User: The target is a SPOR domain-containing protein from Methyloceanibacter: MAEPATETEETQEPAEIAALDPVTLPPAANDGSTRYGIEIGSVAKRDELRPLWREYLTKHAALVAGLQPRRVRAPDNRWRLIAGPFANAQDAEGACSLFKRAERPCAATVYAGDAL

The starting nanobody is: QVQLVESGGGVVQTGDSLMLSCTVSGHTLDIIVNGWFRQTPRKQREFVAAIYVVNGFAIYGNSVKGRFTVSRDNAKNMVYLRMNSLKPEDTAVYFCAVLKVGGTGASDPDNYAYWGQGTQVTVSS

Where do they meet?

Expert: At a largely helical, hydrophobic patch. Numbering each chain sequentially, binder Val54 nestles among target Leu63, Phe86, Ala95 and Leu98. Tyr52 and Phe57, also in CDR2, cover target Ala62, Ala65 and Gly66, while Asn55 hydrogen-bonds to Ala65's backbone. CDR1 and CDR3 reach target Arg101 and Ala102. All structures and outcomes here are computed, so real binding may differ.

User: The first trial combines Y52I and V53E. Does that improve binding?

Expert: No, a large regression is predicted, with no reliable pose. Removing the ring over target Ala62 and Ala65, or placing a charge beside target Leu98, could be responsible.

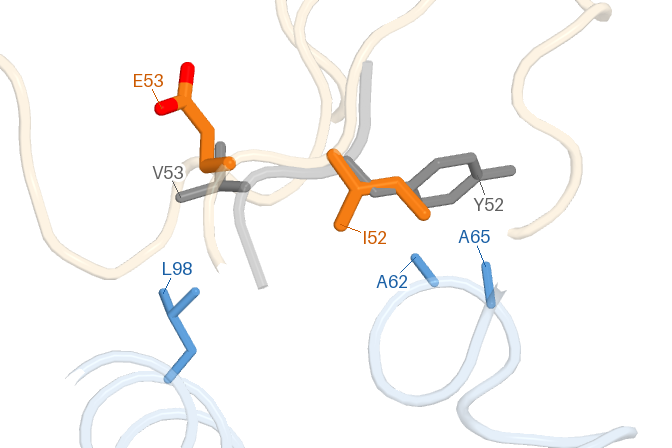
Y52I and V53E overlaid on the earlier pose near Ala62, Ala65 and Leu98, with old side chains gray, new ones orange and target residues blue. Each close-up shows one of several predicted models, with close polar atoms joined by dashes; the discussion ignores those that don't recur across predictions.

User: With Y52F, F57M and V101A, does it hold on as well?

Expert: No, far less well in the prediction, which finds no dependable placement. Binder Phe57 covers target Ala65 and Gly66, and binder Val101 meets Ala102; trimming such contacts together may cost too much.

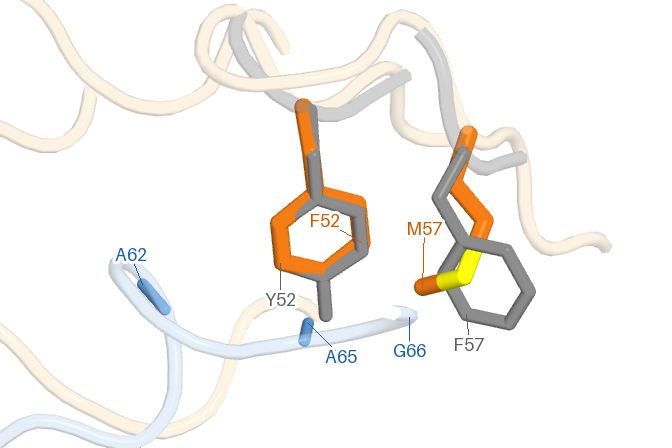
Y52F and F57M beside target Ala62, Ala65 and Gly66.

User: Is T104D predicted to bind more tightly?

Expert: Yes, tighter binding is predicted, making this the working design. Threonine grazes target Lys59 and Ala61; aspartate grazes Thr58, Ala61 and Ala62. Such light contacts don't explain the gain.

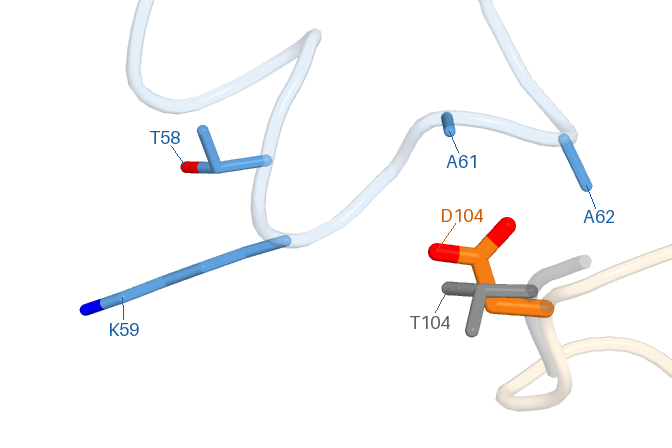
T104D near target Thr58, Lys59, Ala61 and Ala62.

User: Do L29I, F57R and D104L tighten its grip?

Expert: Seemingly not; the modelled grip loosens greatly and the pose changes. Binder residue 29 trades packing and a backbone hydrogen bond with target Arg101 for contact with Ala102. Neither Arg57 nor Leu104 finds a steady partner.

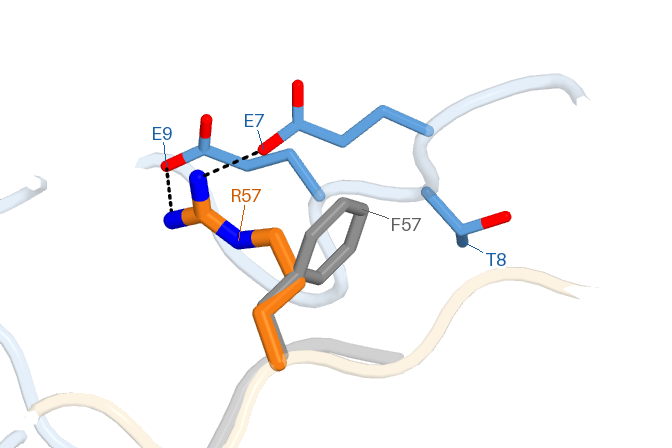
F57R near target Glu7, Thr8 and Glu9, with the old binder overlaid on the new pose.

User: Is weaker binding expected from D30I and Y52W?

Expert: Yes, much weaker binding is predicted, without a trustworthy pose. Isoleucine removes a negative charge near target Arg101, and tryptophan may be too bulky over Ala62 and Ala65.

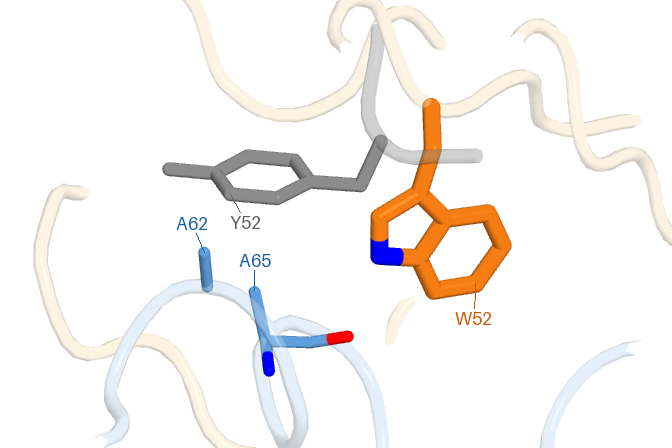
Y52W beside target Ala62 and Ala65.

User: Are F57R, D104L and D108N an upgrade or a downgrade?

Expert: A predicted downgrade. The pose shifts, with binder Arg57 meeting target Ile17 instead of Ala65 and Gly66, perhaps because a charge suits that nonpolar patch poorly. Leu104 and Asn108 make no lasting contact.

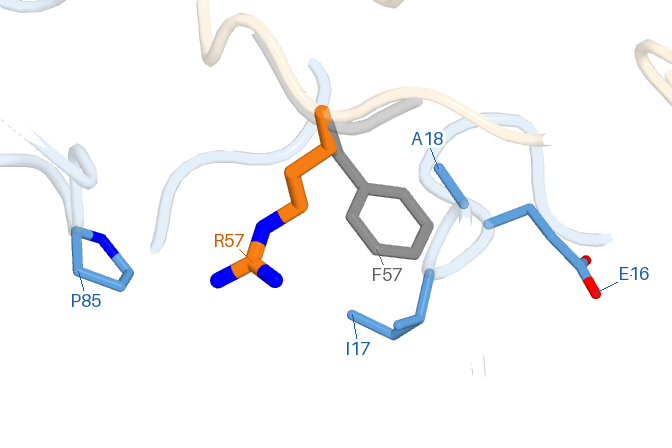
F57R near target Glu16, Ile17, Ala18 and Pro85, with the old binder overlaid on the new pose.

User: Do Y52F, G105D and N111E represent an improvement?

Expert: Yes, a predicted improvement, and all are carried forward. Phenylalanine covers target Ala62 and Ala65 as tyrosine does, so the hydroxyl seems dispensable. Binder positions 105 and 111 have no steady contact before or after, leaving the gain unexplained.

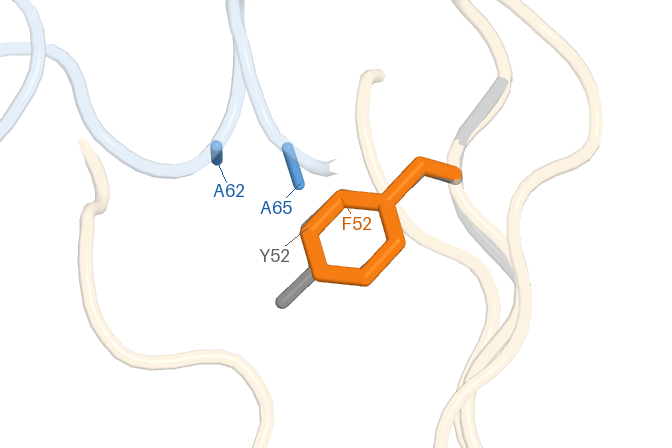
Y52F beside target Ala62 and Ala65.

User: Does it hold on as well with F52L, V54L and V101F?

Expert: No, it is predicted to hold far less well, and no convincing pose emerges. Leucine may overfill Val54's niche among target Leu63, Phe86, Leu98 and Phe99. However, binder position 52 also loses its ring, and 101 gains bulk beside target Ala102.

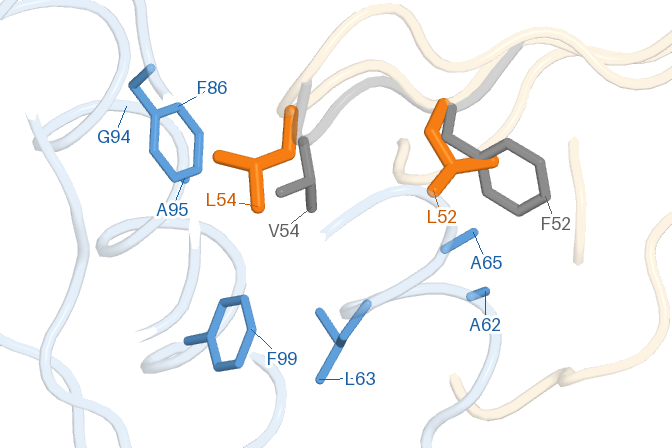
V54L and F52L overlaid on the earlier pose near target Ala62, Leu63, Ala65 and Phe86.

User: Is I32E predicted to bind more tightly than the working design?

Expert: No, predicted binding is far weaker, with no reliable pose. Isoleucine rests against target Ala62 and Leu63, which likely cannot compensate for burying a carboxylate. This lone mutation argues for keeping the position hydrophobic.

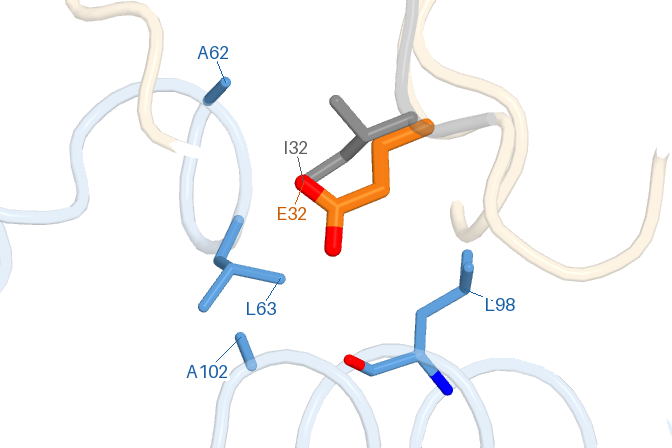
I32E overlaid on the earlier pose near target Ala62, Leu63 and Leu98.

User: Do V53Y and K100L strengthen its hold?

Expert: Seemingly yes, by prediction, and both join the working design. Tyr53 only brushes target Leu98, where valine packs, and binder position 100 still has no steady contact. Binder Asp30 gains a salt bridge with target Arg101, so the benefit may be indirect.

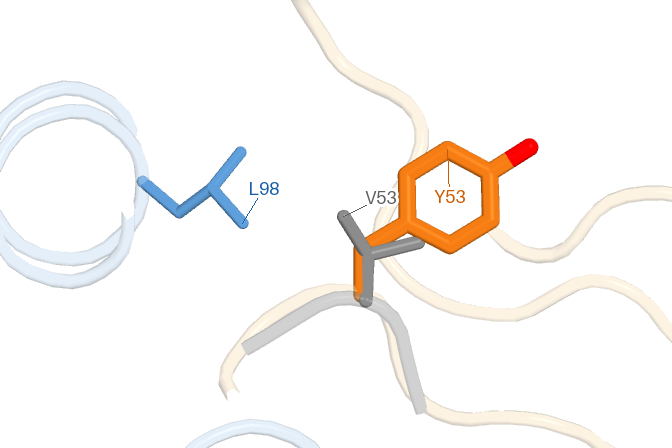
V53Y beside target Leu98.

User: Should V54D, N55S and F57R be expected to bind less well?

Expert: Yes, far less well, with no credible pose predicted. Asp54 brings charge to the hydrophobic niche, shorter Ser55 may miss target Ala65's backbone, and Arg57 replaces the ring over Gly66. Any could contribute.

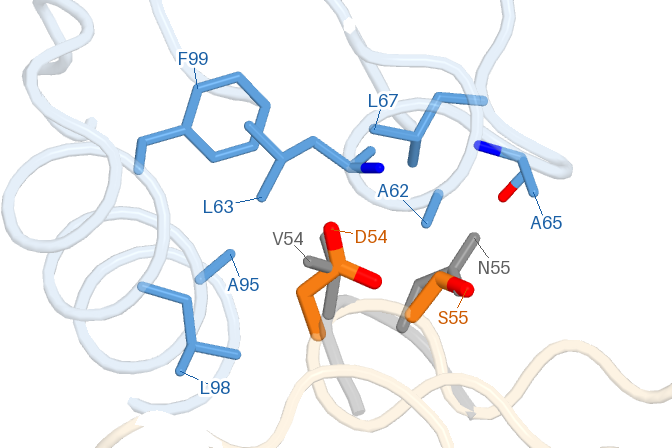
V54D and N55S overlaid on the earlier pose near target Leu63, Ala65, Leu67 and Leu98.

User: Upgrade or downgrade for F52W with F57M?

Expert: A large predicted downgrade. Trp52 hydrogen-bonds to target Ala62's backbone, Met57 keeps phenylalanine's partners, and binder His27 gains a hydrogen bond to target Arg101. But binder Val54 loses Leu63 and Leu98, and Leu29 loses its backbone bond to Arg101. The larger ring may unseat the loop.

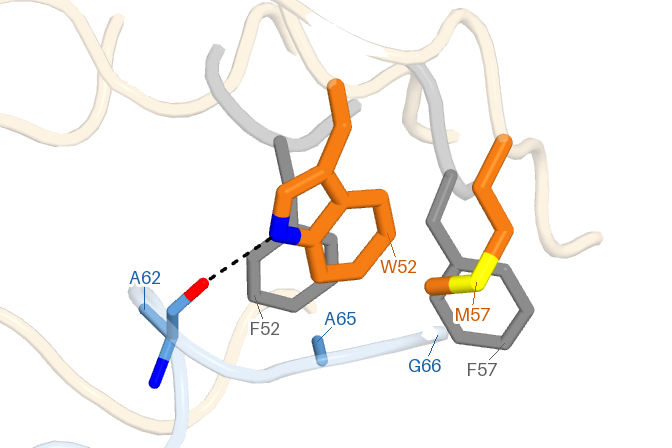
F52W and F57M beside target Ala62, Ala65 and Gly66.

User: Is the combination of H27Y, V33D and F57L an improvement?

Expert: No, the prediction shows a large regression and no settled pose. Binder His27 and Val33 only skim target Arg101 and Ala62, respectively. Charge at 33 might disturb the nanobody itself, or Leu57 might cover target Gly66 poorly.

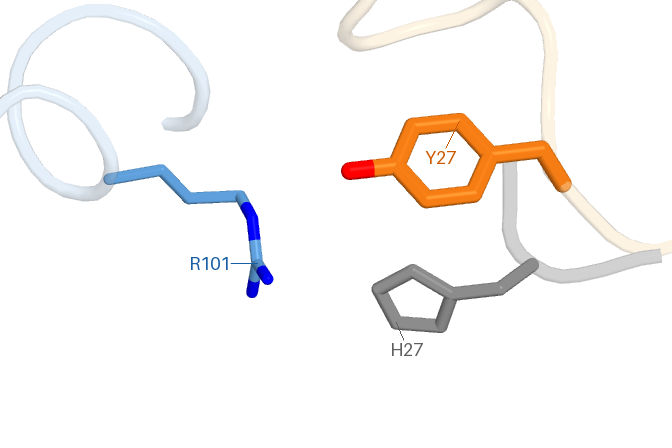
H27Y overlaid on the earlier pose near target Arg101.

User: With D30N, F52V and G103H, is the hold maintained?

Expert: No, the computed hold is far weaker. Neutral Asn30 forfeits the salt bridge to target Arg101, and small Val52 scarcely reaches Ala62 and Ala65. His103, like glycine, only grazes Ala62. Binder Asp104 gains a backbone bond to Ala62, but Val54 loses target Leu63, Phe86 and Phe99.

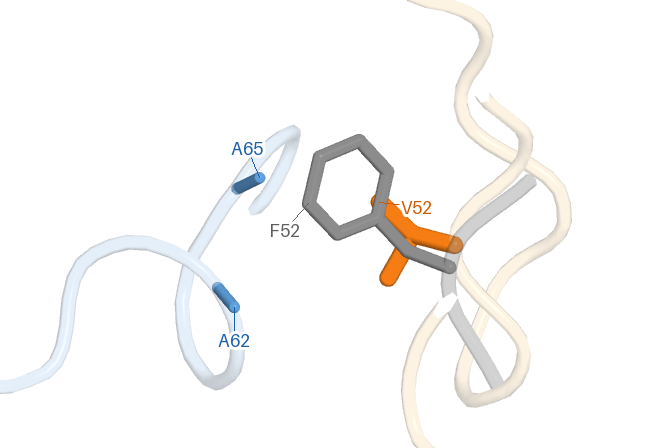
F52V beside target Ala62 and Ala65.

User: Are F57M, V101I and D104Y predicted to give tighter binding?

Expert: No, predicted binding is essentially unchanged, so the working design stays. Met57 still covers target Ala65 and Gly66, and Ile101 adds contact with target Arg101. Tyr104 swaps a hydrogen bond to Ala61's backbone for packing against Thr58 and Ala61. These contacts may offset binder Val54 losing Phe86, Leu98 and Phe99.

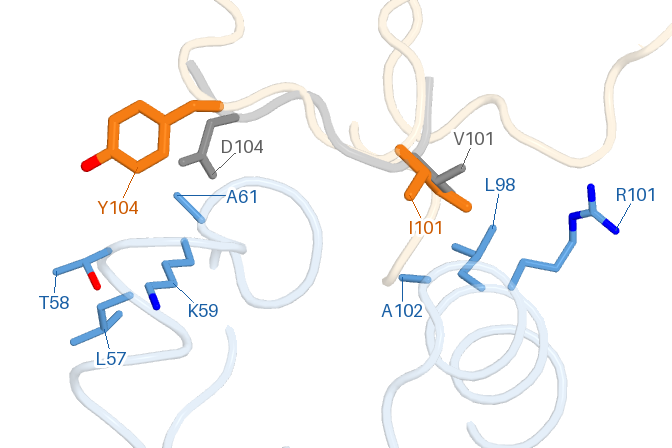
D104Y and V101I near target Thr58, Ala61, Arg101 and Ala102.

User: Is the grip firmer with I32V, F52Y and V54A?

Expert: Seemingly not; the modelled grip loosens sharply. Binder positions 32 and 52 keep their partners, but Ala54 reaches only target Ala95, suggesting an underfilled niche. Binder Leu29 also loses its backbone bond to target Arg101.

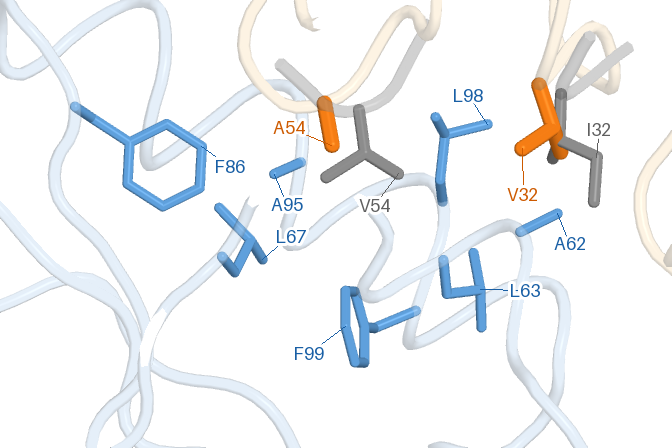
V54A and I32V near target Ala62, Leu63, Phe86, Ala95 and Leu98.

User: Is poorer binding expected with H27Q, I32L and G103L?

Expert: No, better binding is predicted, and all are kept. Leu32 stays on target Ala62 and exchanges Leu98 for Leu63, perhaps fitting more comfortably. Gln27 loses a faint contact with target Arg101, Leu103 still just grazes Ala62, and binder Asp104 gains packing on His60. No single mutation can be credited.

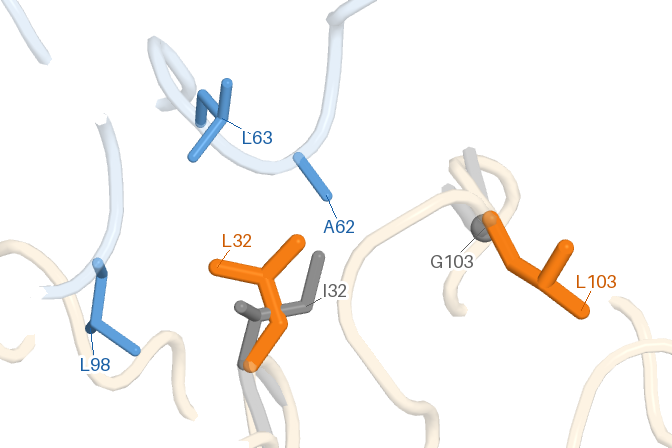
I32L and G103L near target Ala62, Leu63 and Leu98.

User: Which design is best overall?

Expert: That last variant, with a confidently modelled interface and far better predicted binding than the start. It carries H27Q, I32L, Y52F, V53Y, K100L, G103L, T104D, G105D and N111E.

Its sequence is: QVQLVESGGGVVQTGDSLMLSCTVSGQTLDILVNGWFRQTPRKQREFVAAIFYVNGFAIYGNSVKGRFTVSRDNAKNMVYLRMNSLKPEDTAVYFCAVLLVGLDDASDPDEYAYWGQGTQVTVSS

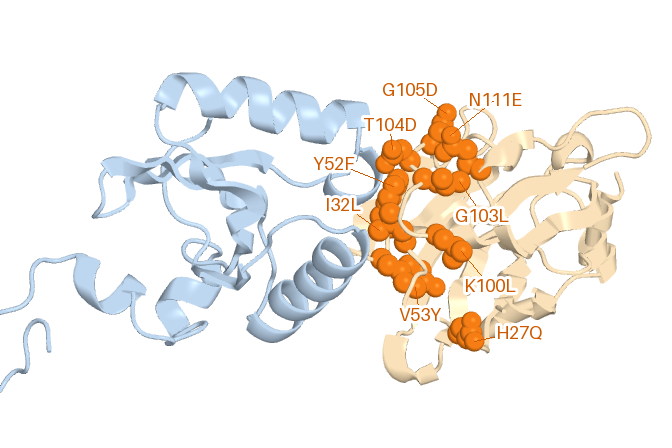
The final complex, with the target pale blue, the binder pale orange and side chains that differ from the start as orange spheres.

User: What does this target want from a binder?

Expert: The predictions favor a snug hydrophobic center: valine at binder position 54 among target Leu63, Phe86, Ala95, Leu98 and Phe99, and leucine or isoleucine at 32. Phenylalanines at 52 and 57 suit the flat surface of target Ala62, Ala65 and Gly66, though tyrosine can serve at 52 and methionine may at 57.

Around the rim, they favor polar anchors: binder Asn55 bonding to target Ala65's backbone, Asp104 to the backbones of Ala61 and Ala62, and Asp30 and Leu29's backbone engaging target Arg101.

They disfavor charge at binder position 32. Less certainly, since those mutations come in groups, avoid charge at 54 or 57, resizing Val54, and tryptophan or aliphatic side chains at 52.